# Nanobody mutations at a precorrin-2 dehydrogenase surface

Target, precorrin-2 dehydrogenase from *Eubacterium cellulosolvens* (possibly a single domain): MTQKPAFPVFLDLSEKKVVVIGGGDLAQKRVSSLLDFAGAIQVISPSVTKELEELAEKGRIGWLRQEYERDRILDADLVLACTDDPSVNNDAYVACKCLGILVNNCSDAKKCDFHFPEVLHRDRLVVGIFDGEQDRTENGALSEKIKGALEAGGH

Starting nanobody (VHH), numbered sequentially rather than by an antibody scheme: QVQLVESGGSLVQPGGSLRLSCAASGRPKIIFVVGWFRQAPGKEREFVAAINVVNGSTNYADSAKGRFTLSRDNTKNTVYLQMNSLKPDDTAVYYCAATRLWRLPTEPSEYDYWGQGTQVTVSS

In silico complex, binder last:
């Protein structure tokens, strides 16, 4: 493999703006994993899941109820392109590369500047698991073994 | 750090107009809502108006509806409060405040950042 592997880091996102393009189940999963970390989360989509709508009503996230437009990502620190239309996701990726914004194109693992691991918490311990595959089914089995080890050690 | 600086407060006659400005500096992109509050001597700080700087939605207190208008210039990270038909009851120190909440809160405790205030005096 000629492409270098992703380097694992823990980022301080507490003063960062994350823009999520799309409002489906994957967008909901990503928003949920970022809620306690990112300074601000803004979702751009004409429609969102019920869970995302509830988060917006509580003020936990912003919901810009519209289609994606390039001028809406200019101030983002990170962008997640998570629509069901790969051509929209690719347009957001290209715009981010031109602007120097870190982007995850959810429809193409090769077009991601960063990746989302499985995140496990226990007290102060944070464990991230990432094996580089788009299909999380294999990682689900390994993640469950690691979760079991952590629960057995702590209660 | 987000810093907020108000300007535009002055003395005006009843029926007059003023435009207040709230300029934000620092990391304003994590701020979704800017609100205006006011405090007359001996009174608690009361909600005047708020705007979501991303989607443009607004919320006005009953005392402000029809007379006060919020606007924004996101290129300058500035929110304006246009105050028309001013009355002596509008005399107060006006504060801008900011929050990362997406909704338009009316309670001072929901705002994380505050300006120093600008005095508005309406008298003959």
């Amino acid at each position: 493999m000629t492409q270098k592997p992703a380097f694992p880091v823990f980022l301080d996102l507490s003063e960062k703006k994350v823009v999520v393009i799309g409002g489906g189940d994957l967008a909901q999963k990503r928003v949920s994993s970022l809620l306690d970390f990112a300074g601000a989360i803004q979702v751009i989509s004409p429609s969102v899941t019920k869970e995302l709508e509830e988060l917006a009503e509580k003020g936990r996230i912003g919901w810009l109820r519209q289609e994606y437009e390039r001028d809406r990502i200019l101030d983002a620190d990170l962008v997640l392109a998570c629509t069901d239309d790969p051509s929209v996701n690719n347009d957001a990726y290209v715009a981010c590369k031109c602007l120097g914004i870190l982007v995850n194109n959810c429809s193409d693992a090769k077009k991601c500047d960063f990746h989302f691991p499985e995140v496990l918490h226990r007290d102060r311990l944070v464990v991230g698991i990432f094996d580089g595959e788009q299909d999380r089914t294999e990682n689900g089995a390994l993640s469950e073994k690691i979760k079991g080890a952590l629960e057995a050690g702590g209660h | 750090q987000v810093q907020l600086v108000e300007s535009g407060g002055s003395l005006v006659q009843p029926g007059g107009s003023l435009r207040l400005s709230c300029a934000a500096s620092g990391r304003p992109k994590i701020i979704f809502v800017v609100g205006w509050f006011r405090q007359a001597p001996g009174k608690e700080r009361e909600f005047v108006a708020a705007i979501n700087v991303v989607n443009g939605s607004t919320n006005y207190a009953d005392s402000a509806k029809g007379r006060f208008t919020l606007s924004r210039d996101n290129t300058k990270n500035t929110v304006y409060l246009q105050m028309n038909s001013l009355k002596p009851d509008d005399t107060a120190v006006y504060y801008c405040a900011a929050t990362r909440l997406w909704r338009l809160p009316t309670e001072p405790s929901e705002y994380d950042y505050w300006g120093q205030g600008t005095q508005v005096t309406v008298s003959s």

The site spans the target's Ser14–Lys17, Gly39–Gln42 and Ala56–Leu64 stretches and a loop bearing Asp75 and Asp77. The nanobody meets it with all three binding loops, CDR1, CDR2 and CDR3. All structures and binding changes are computational predictions, unconfirmed by measurement. Each round builds on, and is compared with, the best design so far.

## CDR3, CDR1 and the glycine-rich surface

Round 1 makes R103W in CDR3, and predicted affinity falls. The binder's Arg103 donates a hydrogen bond to the backbone of target Lys58, whereas the tryptophan variant cannot be placed reliably. A bulky, rigid ring may fit poorly at this helix end.

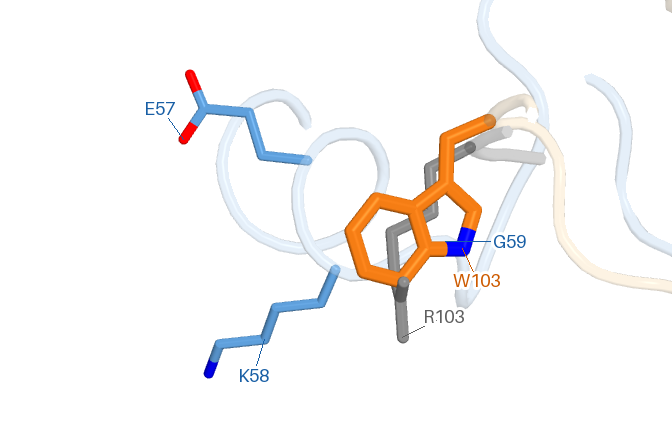
R103W beside target Glu57, Lys58 and Gly59, with the old side chain gray, the new one orange and target residues blue. Only one of the repeated predictions is pictured each time, with dashes for its possible hydrogen bonds; the text counts only contacts that most of the models share.

In round 2, F32G in CDR1 is expected to reduce affinity sharply. The binder's Phe32 lies against target Gly62, where the lack of a side chain lets a ring approach the backbone. Removing the ring probably leaves a gap, and no dependable complex emerges.

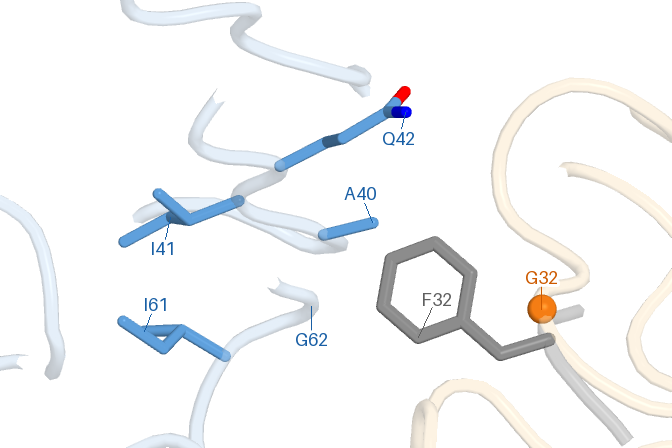
F32G with target Ala40, Gln42 and Gly62.

Round 3 tests R100Y in CDR3, which is much less likely to bind, by the model. The binder's Arg100 hydrogen-bonds to the backbone of target Gly39. The variant's placement is uncertain, but tyrosine plausibly lacks the reach and charge that suit arginine to a backbone carbonyl.

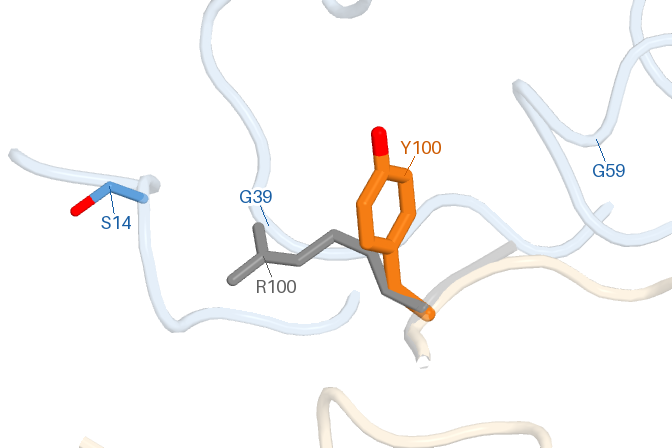
R100Y with target Ser14, Gly39 and Gly59.

Round 4 combines K29R and I30R in CDR1 with V54E in CDR2, and predicted affinity falls steeply. The binder's Lys29 touches target Asp75 and forms a salt bridge with Asp77. Its Ile30 rests on target Glu15 and Ala40, and its Val54 on target Leu64. Charging two hydrophobic positions may be costly, but the mutations are not separated and the variant has no clear binding mode.

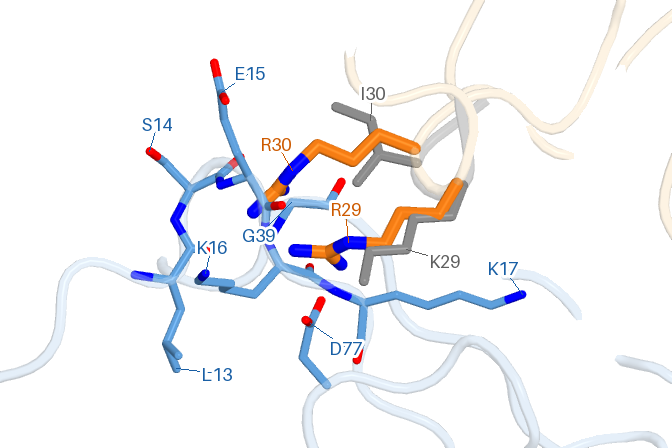
I30R and K29R, overlaid on the earlier design's pose, near target Glu15, Lys16, Lys17 and Asp77.

With F32M in round 5, the nanobody is far less likely to bind, by the model, and again cannot be positioned. Methionine is hydrophobic but flexible. Taken with the glycine result, this suggests that the surface at target Gly62 favors a flat ring.

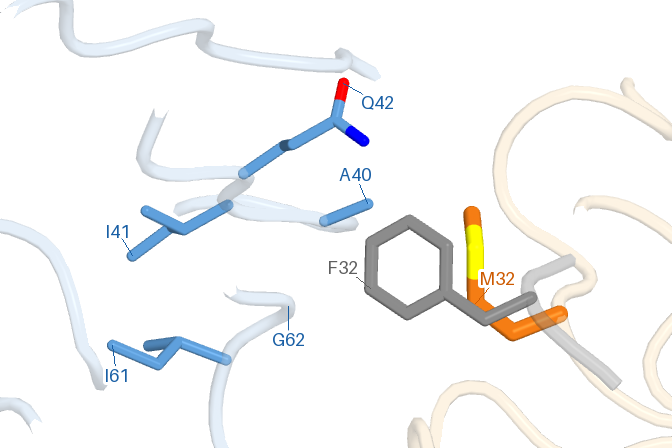
F32M with target Ala40, Gln42 and Gly62.

Round 6 brings together K29R, V54W and R103S, which are expected to reduce affinity greatly. The binder keeps a positive charge by target Asp77, gains bulk by target Leu64 and loses the long side chain that reaches target Lys58. Without a trustworthy structure, the loss cannot be traced to one mutation.

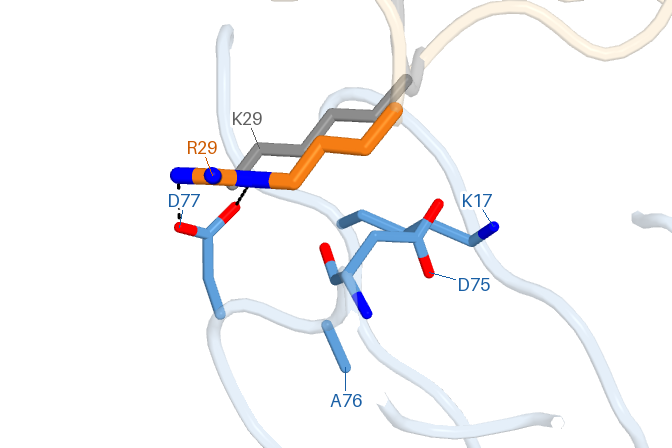
K29R with target Lys17, Asp75 and Asp77.

W102T, in CDR3, follows in round 7 and brings a large fall in predicted affinity. The binder's Trp102 covers target Gly62 and Trp63 while its backbone hydrogen-bonds to that of target Gly59. Threonine could make the same bond, so the missing indole surface probably explains why no convincing complex forms. The starting nanobody remains the best design so far.

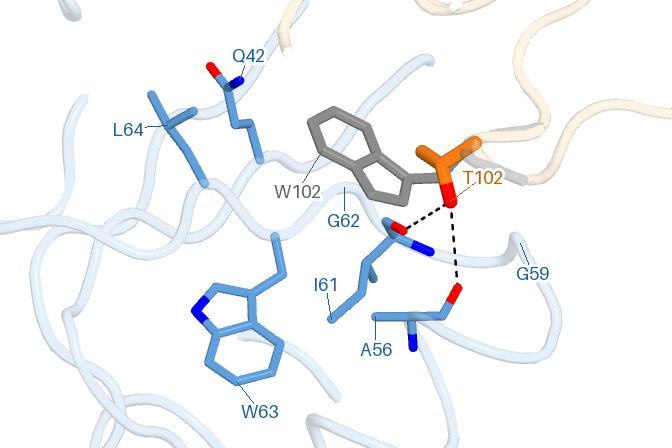
W102T with target Gly59, Ile61, Gly62 and Trp63.

## The Glu15–Lys17 edge and the periphery

Round 8 introduces I30L, and predicted affinity rises. Like isoleucine, the binder's Leu30 touches target Glu15, but it trades target Ala40 for Lys16 and Gly39. The two side chains are equal in size, so the gain probably reflects shape, with leucine lying along the nonpolar stem of the lysine. I30L is carried forward.

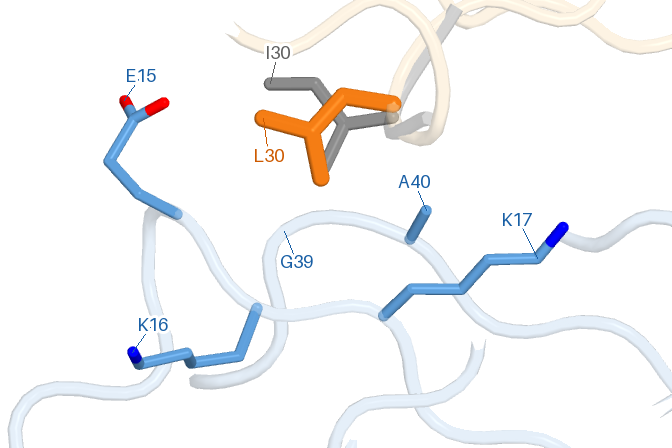
I30L with target Glu15, Lys16, Gly39 and Ala40.

In round 9, L101R in CDR3 is expected to reduce affinity. The binder's Leu101 sits against target Gly59, which arginine only grazes. The binder's Gln1 and Arg103 gain contacts with target Glu15 and Glu57, respectively. However, its Phe32 leaves target Gly62 and its Trp102 loses the backbone bond to target Gly59, which may outweigh those gains. The mutation is dropped.

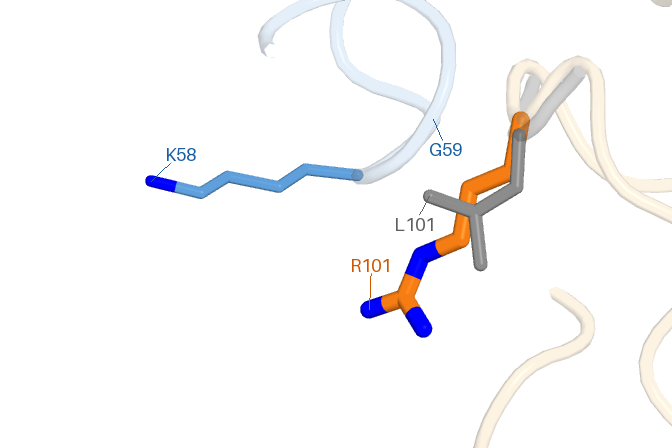
L101R with target Lys58 and Gly59.

V54T, in round 10, is less likely to bind, by the model, and is set aside. The binder's Thr54 still meets target Leu64, but a hydroxyl in place of a methyl probably suits that hydrophobic partner less well. Elsewhere, the binder's Lys29 loses contact with target Lys17.

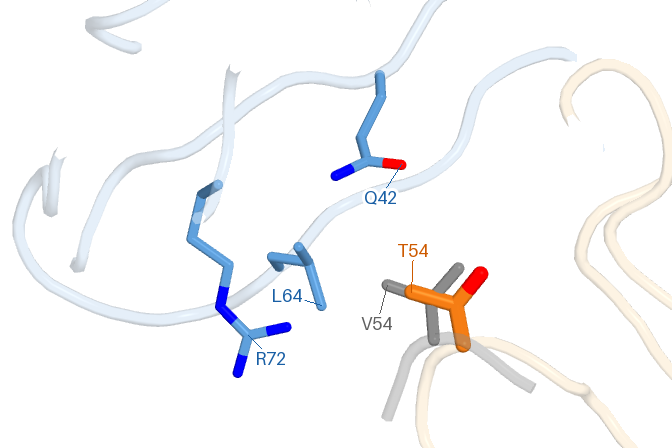
V54T with target Gln42, Leu64 and Arg72.

Round 11 makes L30G, R100F and R103K, and predicted affinity drops sharply. In the best design so far, the binder's Arg100 hydrogen-bonds to the backbones of target Ser14 and Gly39 and forms a salt bridge with Glu15. Phenylalanine can do neither, and glycine removes the packing of the binder's Leu30. Either loss could matter more than the conservative change at 103, although the variant's position is unresolved.

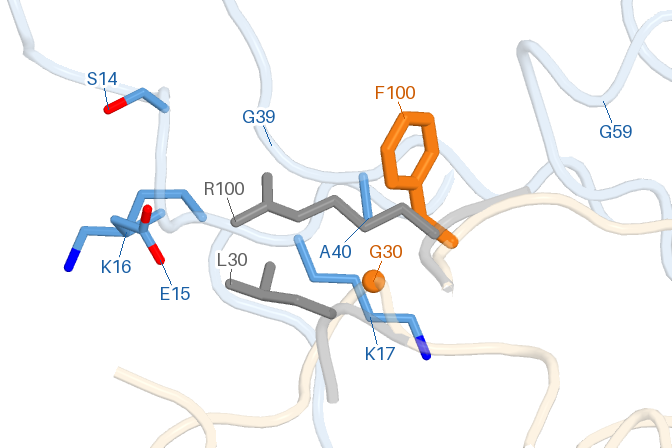
R100F and L30G, overlaid on the earlier design's pose, near target Ser14, Glu15, Lys16 and Gly39.

Round 12 joins R27G and L30Y in CDR1 to N55H in CDR2, giving a design much less likely to bind, by the model. The binder's Arg27 lies near the like charge of target Lys16, but it also rests on target Glu15 and hydrogen-bonds to its backbone. Losing that bond or crowding position 30 may be responsible, since the binder's Asn55 only brushes target Leu64. No reliable complex is available to settle this, and the I30L design stands.

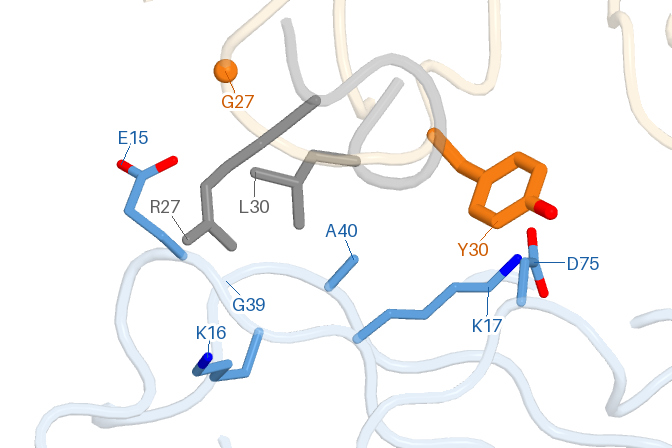
L30Y and R27G, overlaid on the earlier design's pose, near target Glu15, Lys16, Gly39 and Ala40.

## The helix end and the aspartate loop

R103T, in round 13, is expected to enhance affinity. By now the binder's Arg103 only skims target Glu57, Lys58 and Gly59, and threonine is similarly light on target Ala56, Glu57 and Gly59. These contacts do not explain the gain, though a compact residue may be easier to accommodate than arginine or tryptophan. R103T is retained.

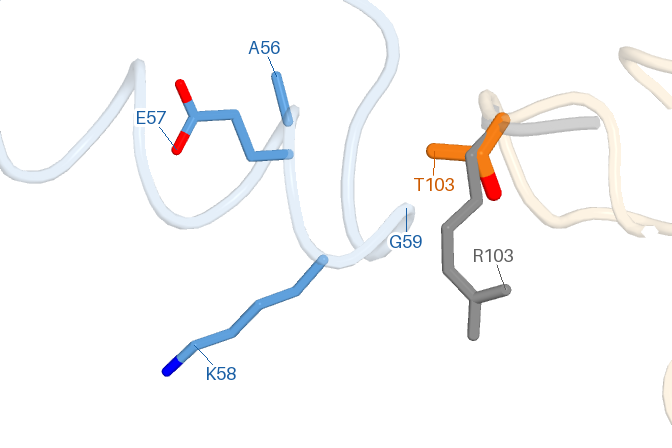
R103T with target Ala56, Glu57, Lys58 and Gly59.

Round 14 combines K29R, L30V and L101I, and predicted affinity rises. The binder's Arg29 keeps the salt bridge to target Asp77 but leaves Lys17 and Asp75, while its Ile101 loosens from target Gly59. The binder's Val30 keeps leucine's partners and adds target Ala40, which the binder's Phe32 now also reaches. The binder's Gln1 and Arg27 lose their hydrogen bonds to target Glu15, and Arg27 its packing there. Closer seating over target Ala40 may compensate, but no mutation is isolated. All three are kept.

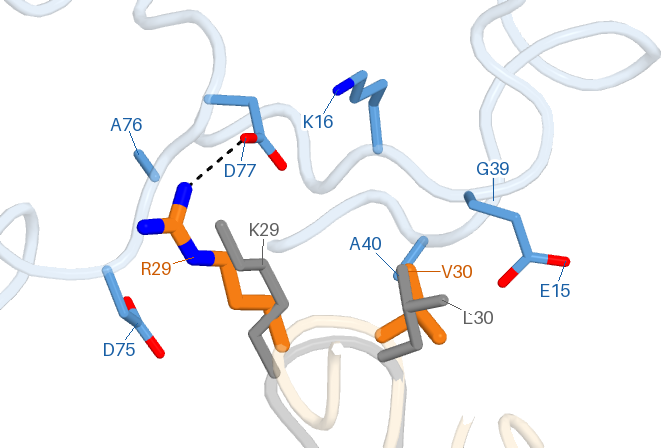
L30V and K29R with target Glu15, Lys16, Ala40 and Asp77.

In round 15, V30L, I101N and T103R together are expected to reduce affinity. The binder's Leu30 shifts from target Gly39 and Ala40 toward Lys17. Its Asn101 settles on target Gly59, its residue 103 moves from that glycine to target Glu57, and its Arg27 regains the bond to target Glu15. Undoing R103T plausibly contributes, although the effects are entangled. None is kept.

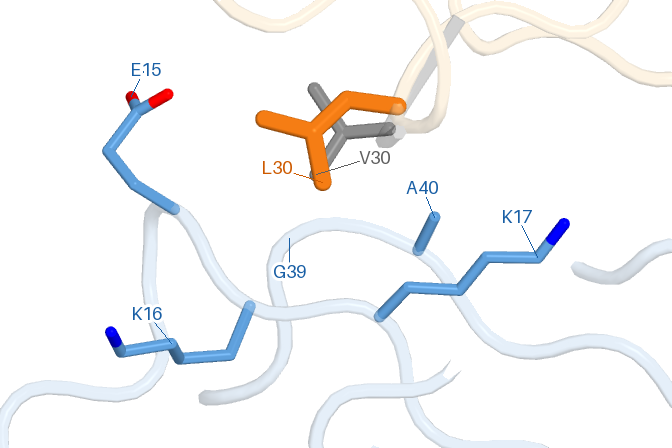
V30L with target Glu15, Lys16, Lys17, Gly39 and Ala40.

Round 16 tests N55D, which is less likely to bind, by the model, and is discarded. Both binder residues make only glancing contact with target Leu64, but the binder's Trp102 loses contact with target Ile61. The cause is unclear, though a charge beside leucine may be unfavorable.

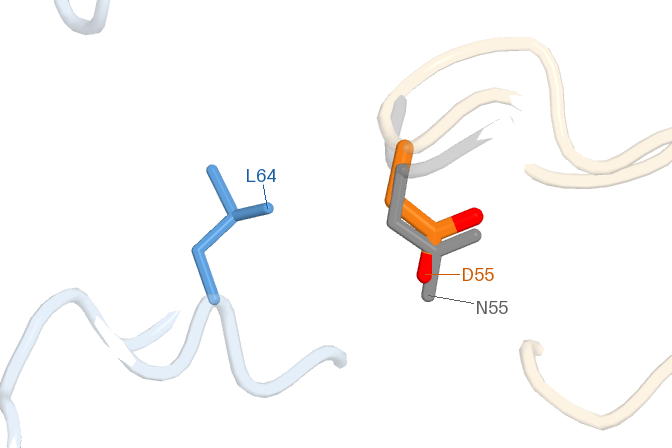
N55D with target Leu64.

With R29N in round 17, predicted affinity rises. The binder's Asn29 gives up the salt bridge, instead hydrogen-bonding to target Asp77 and the backbone of Asp75 while nestling against Lys17 and Asp75. The binder's Arg27 takes over the salt bridge to target Asp77, and its Val30 loses target Gly39. A short amide apparently fits this loop closely while a neighbor supplies the charge. R29N is kept.

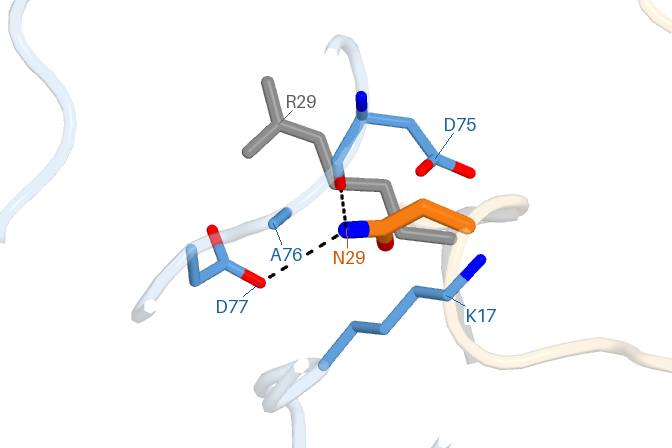
R29N with target Lys17, Asp75 and Asp77.

## The assembled interface

The best design overall comes from round 17 and differs from the start by K29N, I30V, L101I and R103T. Its interface is modelled with confidence, and it is expected to have much higher affinity than the starting nanobody.

Final sequence: QVQLVESGGSLVQPGGSLRLSCAASGRPNVIFVVGWFRQAPGKEREFVAAINVVNGSTNYADSAKGRFTLSRDNTKNTVYLQMNSLKPDDTAVYYCAATRIWTLPTEPSEYDYWGQGTQVTVSS

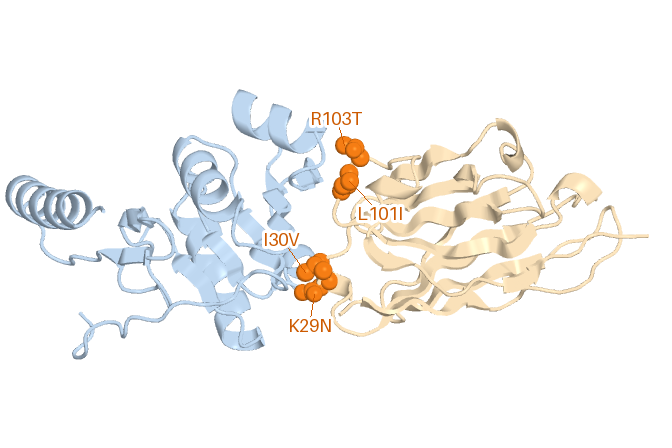
The final complex, with the target pale blue, the binder pale orange and side chains that differ from the start as orange spheres.

## What the target wants from a binder

The predictions favor aromatic rings at binder positions 32 and 102, covering the surface around target Gly62, and arginine at 100, engaging target Ser14, Glu15 and Gly39. Every replacement tried at these positions greatly lowers predicted affinity.

At the target's aspartate loop, they favor asparagine at binder position 29, with the binder's Arg27 pairing with target Asp77. Binder position 30 suits a modest aliphatic side chain against target Lys16 and Ala40, position 54 a valine against target Leu64, and position 103 a compact threonine.

The predictions argue against threonine at binder position 54, aspartate at 55, arginine at 101 and tryptophan at 103. Glycine, arginine and tyrosine at 30 also look unfavorable, although they appear only alongside other mutations.